# Helix by helix: a minibinder on an aldehyde-activating protein

Target, an aldehyde-activating protein from a Deltaproteobacteria bacterium (the sequence may be one domain of it): MRLEGTCHCGNIAIVLETEQAPRDLPLRACACSFCRRHGARTTSDPAGRARVGIQDRALTSRYVFGLRTAEMVVCARCGVYCGAVMREGKQAWAVLNANLFLDPAFDRSAQSVSYEGETAEQRIARRKRLWTPVELLEP
Starting minibinder, 72 residues: SIVFRVNALGMELLEEARGKSKKERQALAKKYEKKLDKLKKDHKKNSNDPELIDRMDQAAELARKVFKKVAQ

## The site and the starting contacts

Every structure and every binding outcome below was computed; no laboratory affinity measurement stands behind any of them.

The target's site combined strand residues (E4, T6, A13, V15, R51, G53, I54, E135, L137) with loops around H8 to N11, Q55 to L59, R77 and the tail residues E138 and P139. The binder met it with helices 1 and 3.

On helix 1 of the starting design, V3 and F4 covered the strand patch around T6. N7 hydrogen-bonded to target backbone at G10, N11 and G53. M11 and L14 lay toward L137, and E15 paired with R51. On helix 3, R55 reached H8, A59 and A63 used their backbones to hydrogen-bond to Q55, E61 paired with R77, and L62 packed among N11, Q55 and D56.

## The E135 edge and the H8 loop

Step 1 tested R18K, in the loop after helix 1. With this substitution applied, binding to the target was presumably enhanced, and K18 entered the template. R18 had formed a salt bridge with the target's E135, whereas K18 held no steady contact. M11 gained packing on Q55, while L14 lost L137 and L62 lost D56. These contacts do not explain the gain.

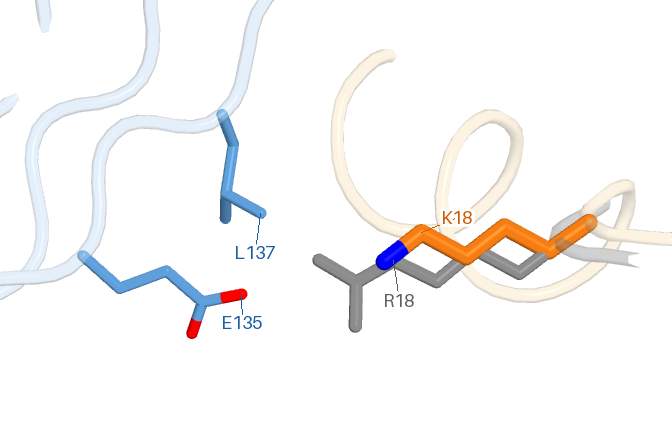
Close-up of R18K, with the old side chain in gray, the new one in orange and the target's E135 and L137 in blue. The close-ups each come from a single predicted structure, whose polar contacts are dashed; the text goes by what most predictions agree on, which may be fewer bonds.

Step 2 tested R55N, on helix 3. The variant was expected to fall far short of the template, which stayed as it was. The R55 side chain had hydrogen-bonded to the backbone of the target's H8 and packed on that residue. N55 made only marginal contact with H8 and C9. The likely reason is size: asparagine is much shorter than arginine, and it also lacks the charge.

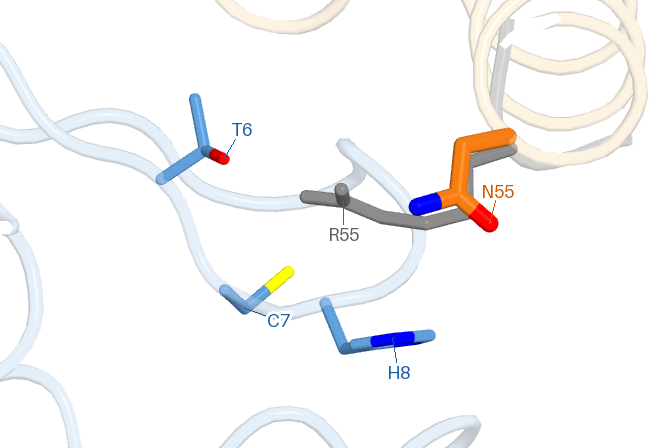
Close-up of R55N beside the target's T6, C7 and H8.

## The strand patch around T6

Step 3 paired F4S, on helix 1, with A63N, on helix 3. The predicted change in binding was a large decrease, so neither was kept. F4 had packed on the target's E4, T6, A13 and V15; S4 kept only a hydrogen bond to E4. N63 preserved the backbone hydrogen bond to Q55 and added another, yet N7 lost its packing on Q55. Losing a large nonpolar side chain at position 4 probably contributed, but the pair was not separated.

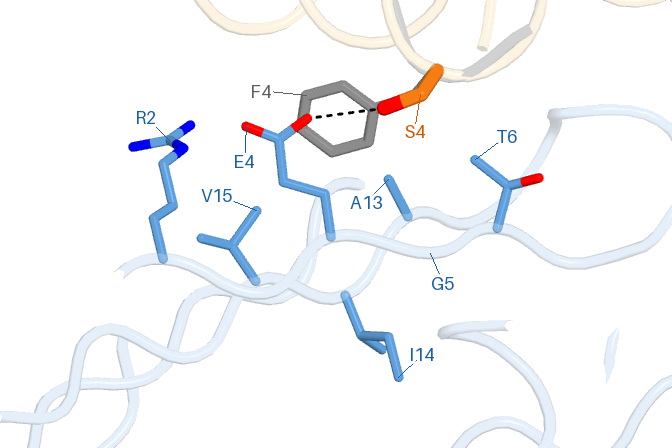
Close-up of F4S with the target's R2, E4, G5, T6, A13, I14 and V15.

Step 4 tested V3G, one turn of helix before N7. When it was modeled, the complex with the target was strongly destabilized, and V3 remained in the template. V3 had packed on T6, which G3 scarcely reached. L14 regained L137 and K18 formed a salt bridge with E135, but M11 lost Q55. Glycine has no side chain to fill the space beside T6 and tends to loosen a helix, either of which could account for the drop.

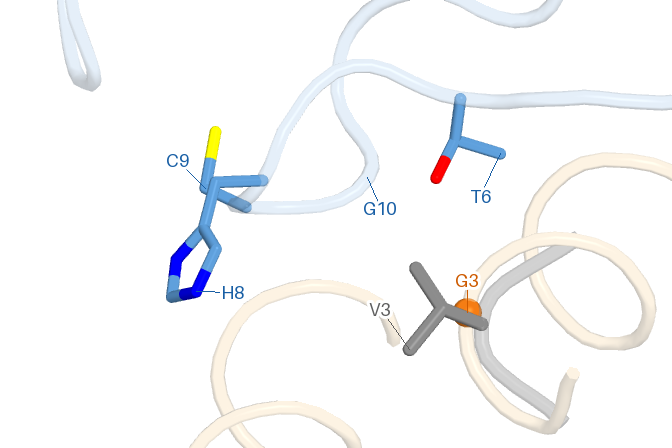
Close-up of V3G near the target's T6, H8, C9 and G10.

## Between R51 and R77

Step 5 paired E15K, on helix 1, with L62H, on helix 3. With both applied, binding was presumably reduced, and the template did not change. E15 had packed on L137 with the like-charged E135 nearby; K15 kept L137 but brought its positive charge close to R51. H62 held N11 and Q55 and added C9 and R77, including a hydrogen bond to R77. Q58 also gained contacts with C9 and R77. The repulsion expected between K15 and R51 may have outweighed these additions, though the pair leaves that open.

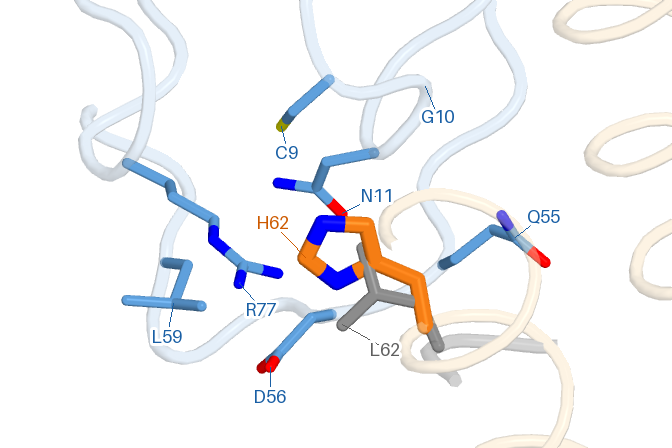
Close-up of L62H with the target's C9, G10, N11, Q55, D56, L59 and R77.

## Q55 and the C-terminal tail

Step 6 paired G10S, on helix 1, with H43F, on helix 2. The variant was expected to surpass the template in binding the target, and both substitutions were carried forward. The binder's G10 had made no steady contact, while S10 hydrogen-bonded to Q55 and packed on it. Position 43 touched nothing before or after. L14 regained L137, K18 regained its salt bridge with E135, and A59 packed on the target's G10; M11 lost Q55 and E15 lost L137. The small polar serine suits the polar Q55, a plausible source of the gain, but H43F was not tested apart.

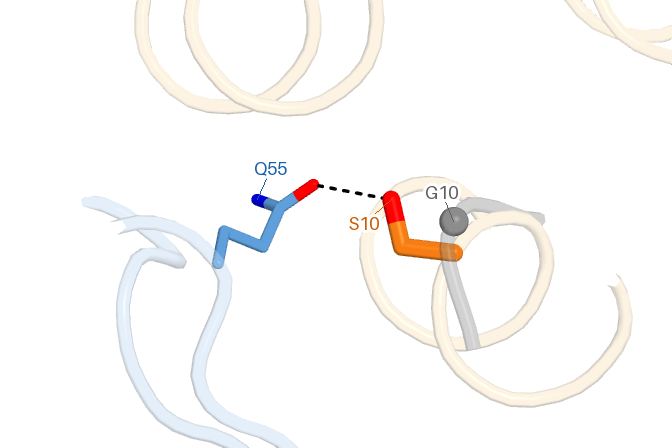
Close-up of G10S beside the target's Q55.

Step 7 paired L14Y, on helix 1, with P50K, on helix 3. The predicted change in binding was an increase, and both joined the template. L14 had packed on L137, E138 and P139; Y14 held L137 and P139. K50, like P50, had no steady target contact. M11 gained I54, Q55 and P139, while K18 lost its salt bridge with E135. A tyrosine ring can pack well against leucine and proline, which may have helped, though the share owed to P50K is unknown.

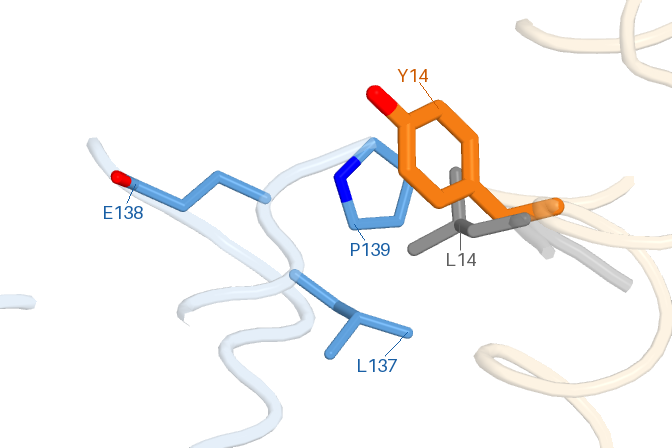
Close-up of L14Y with the target's L137, E138 and P139.

## The H8 loop and R77

Step 8 paired V6A, on helix 1, with R55Y, on helix 3. When the two were modeled, the complex was strongly destabilized, and the template held. Position 6 made only slight contact with Q55 in either form. Y55 still hydrogen-bonded to the backbone of H8 and packed there. Nearby, however, Q58 lost C9 and its backbone hydrogen bond to R77, and A59 lost a backbone-to-backbone hydrogen bond with C9. Tyrosine lacks arginine's positive charge, as asparagine did, but the contacts do not show which substitution did the harm.

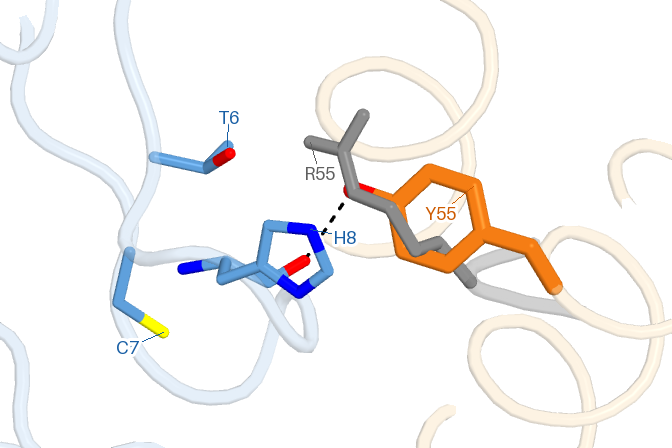
Close-up of R55Y beside the target's T6, C7 and H8.

Step 9 paired Q58E with A63L, both on helix 3. With them applied, binding was presumably reduced, and neither was kept. Q58 had packed on C9 and hydrogen-bonded to R77 through its backbone; E58 instead packed on R77 and formed a salt bridge with it. L63 kept the backbone hydrogen bond to Q55. K18 regained its salt bridge with E135, but N7 lost packing on Q55, S10 lost its hydrogen bond there, and M11 lost I54. The added bulk of leucine may have disturbed the fit around Q55, so the new salt bridge did not pay off overall.

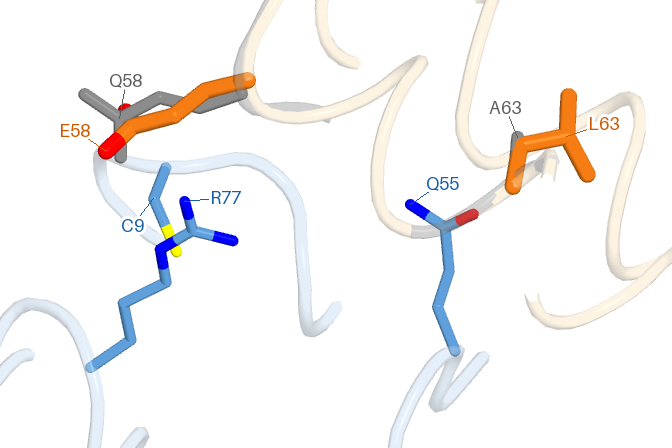
Close-up of Q58E and A63L with the target's C9, Q55 and R77.

## Helix 1 along Q55 and the tail

Step 10 tested M11V, at the center of helix 1's contact face. The variant was expected to fall short of the template, which kept M11. That methionine had packed on G53, I54, Q55, L137 and P139, whereas V11 reached only G53 and L137. The simplest reading is length: valine is too short to span from the strand to the tail.

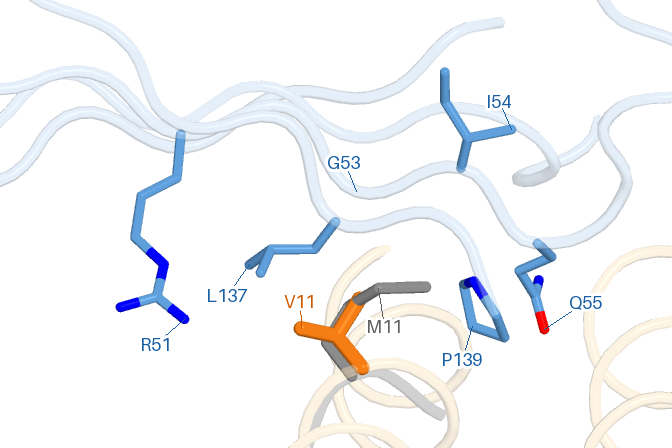
Close-up of M11V among the target's R51, G53, I54, Q55, L137 and P139.

Step 11 paired S10I with Y14E, one turn apart on helix 1. The predicted change in binding was a large decrease, and the template stayed put. S10 had hydrogen-bonded to and packed on Q55, and Y14 had packed on L137 and P139. The variant could not be placed reliably on the target, so its new contacts cannot be read. A charged glutamate is a poor match for the nonpolar L137 and P139, which may be part of the reason, but the two changes were not separated.

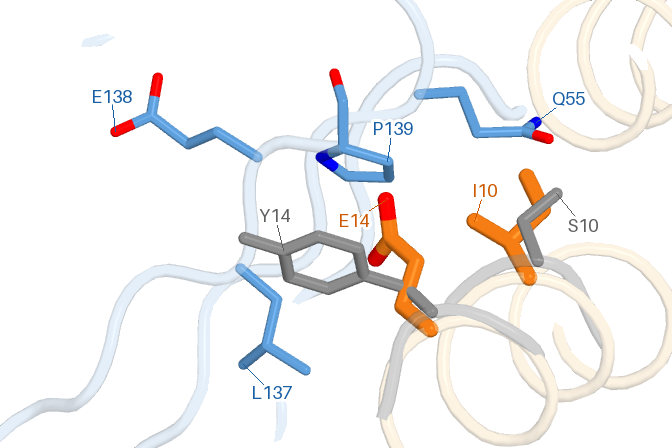
Close-up of Y14E and S10I, with the variant laid onto the earlier design's pose, near the target's Q55, L137, E138 and P139.

## Back along the interface

Step 12 paired V3L with F4M, adjacent on helix 1. When they were modeled, the complex was essentially unaffected, and the template was retained. L3 kept T6 and added the target's G10. M4 kept E4, T6 and A13 but gave up V15. Elsewhere, N7 lost Q55, Q58 lost C9, and A59 lost its backbone hydrogen bond with C9. Both replacements stayed nonpolar, which probably explains why the patch tolerated them.

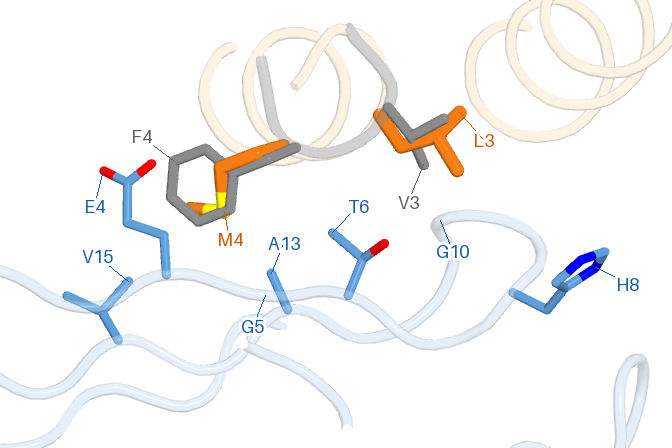
Close-up of F4M and V3L with the target's E4, G5, T6, H8, G10, A13 and V15.

Step 13 tested S10N, on helix 1. With it applied, binding was presumably reduced, so S10 stayed. N10 kept the hydrogen bond to Q55 but not the packing, and M11 lost I54, Q55 and P139. Asparagine is larger than serine and may crowd this spot at the expense of M11.

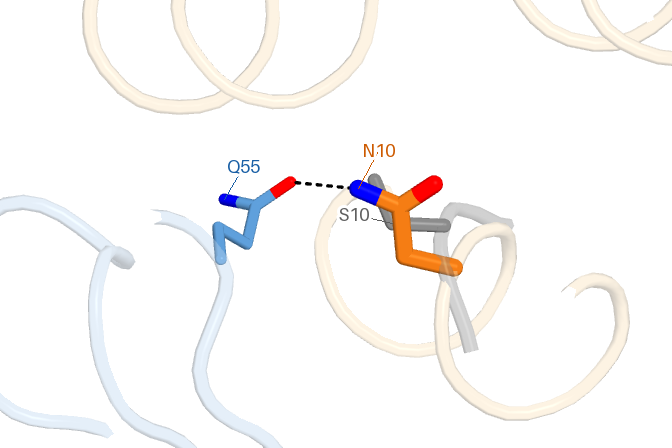
Close-up of S10N beside the target's Q55.

Step 14 paired F4N, on helix 1, with L62F, on helix 3. The variant was expected to fall far short of the template, and both were dropped. F4 had covered E4, T6, A13 and V15, while L62 had packed on N11, Q55, D56, L59 and R77. No trustworthy placement emerged for the variant, so no new contacts can be described. Polar asparagine is a weak substitute for phenylalanine on a largely nonpolar patch, though L62F may share the blame.

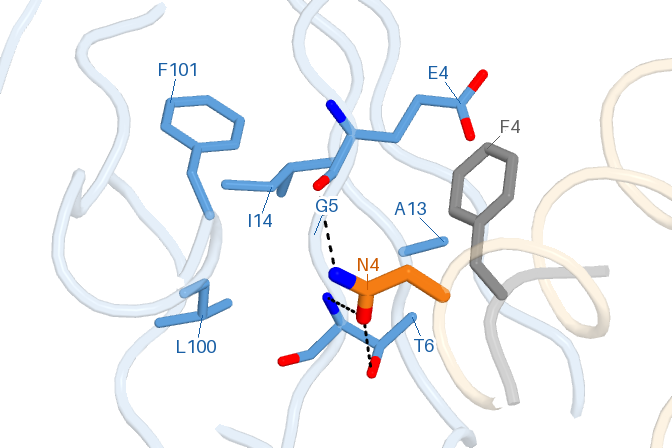
Close-up of F4N with the target's E4, G5, T6, A13, I14, L100 and F101.

Step 15 paired Y14Q, on helix 1, with Q58N, on helix 3. The predicted change in binding was a decrease, and the template was unchanged. Q14 still packed on L137 and P139, and it added E138 with a hydrogen bond to its backbone. N58 scarcely touched R77 and lost C9. K18 regained E135, but M11 lost I54, Q55 and P139. The loss of tyrosine's aromatic ring may matter, but Q58N could equally be responsible.

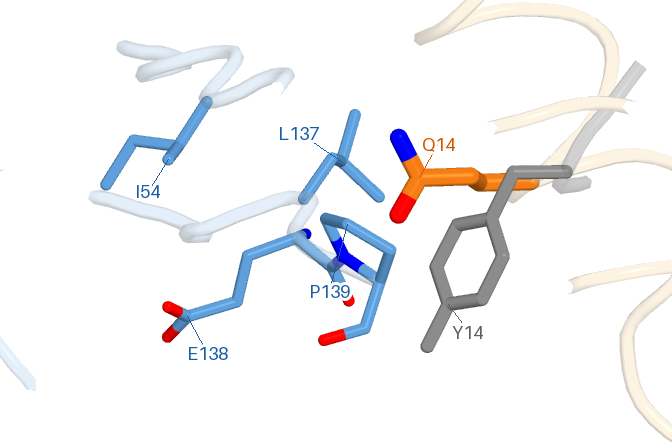
Close-up of Y14Q with the target's I54, L137, E138 and P139.

Step 16 paired F4H, on helix 1, with L62S, on helix 3. When both were modeled, the complex was destabilized, and neither was adopted. H4 hydrogen-bonded to E4 and packed on E4 and T6, but lost A13 and V15. S62 kept Q55 and hydrogen-bonded to R77, losing N11, D56 and L59. Q58 gained a hydrogen bond to R77 and K65 a salt bridge with D56, while E61 lost its salt bridge with R77. Both replacements are more polar than the originals, which likely cost nonpolar packing.

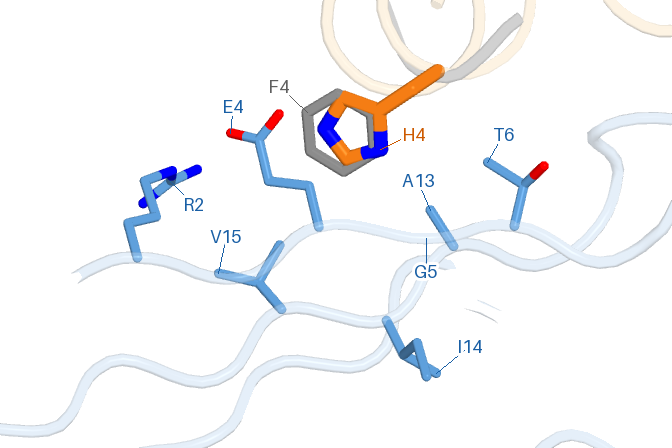
Close-up of F4H with the target's R2, E4, G5, T6, A13, I14 and V15.

## The final complex

The overall best was the template from step 7, carrying R18K, G10S, H43F, L14Y and P50K. Its predicted binding was far better than the starting design's.

Final design: SIVFRVNALSMELYEEAKGKSKKERQALAKKYEKKLDKLKKDFKKNSNDKELIDRMDQAAELARKVFKKVAQ

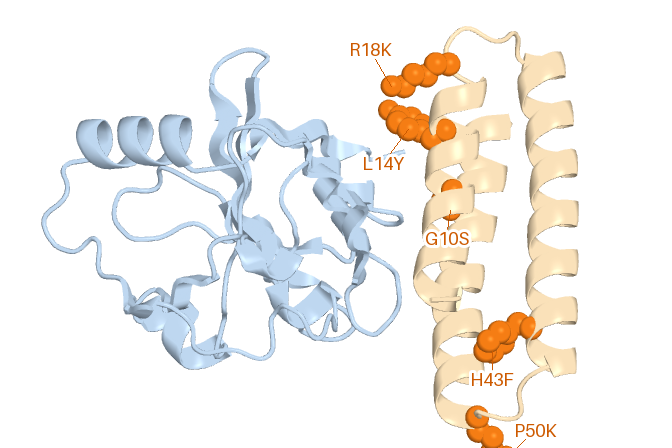
The whole final complex, with the target in pale blue, the binder in pale orange and the side chains that differ from the start as orange spheres.

## What this target wants from a binder

The predictions favor a nonpolar ridge at the start of helix 1. Position 3 needs a real side chain against T6: glycine alone was costly. Position 4 favors phenylalanine or methionine over E4, T6 and A13; serine, asparagine and histidine all appeared in weaker variants, though always with a partner change.

Farther along, position 10 favors a small polar serine at Q55, since asparagine alone was worse. Position 11 favors long, flexible methionine, since valine alone was worse. Position 14 seems to favor tyrosine against L137 and P139 over glutamate or glutamine, with the doubt that paired changes bring. An acid at position 15 suits R51, and lysine there is best avoided.

On helix 3, the predictions favor arginine at position 55 by H8 and leucine at position 62, where histidine, phenylalanine and serine each came in losing pairs. Q58 and A63 also look best left alone, with the same caution.

One broader lesson is that a new hydrogen bond or salt bridge did not reliably improve predicted binding when packing was lost elsewhere. R18K is the reminder in the other direction: it gave up a salt bridge and was still predicted to bind better, for reasons the contacts do not reveal.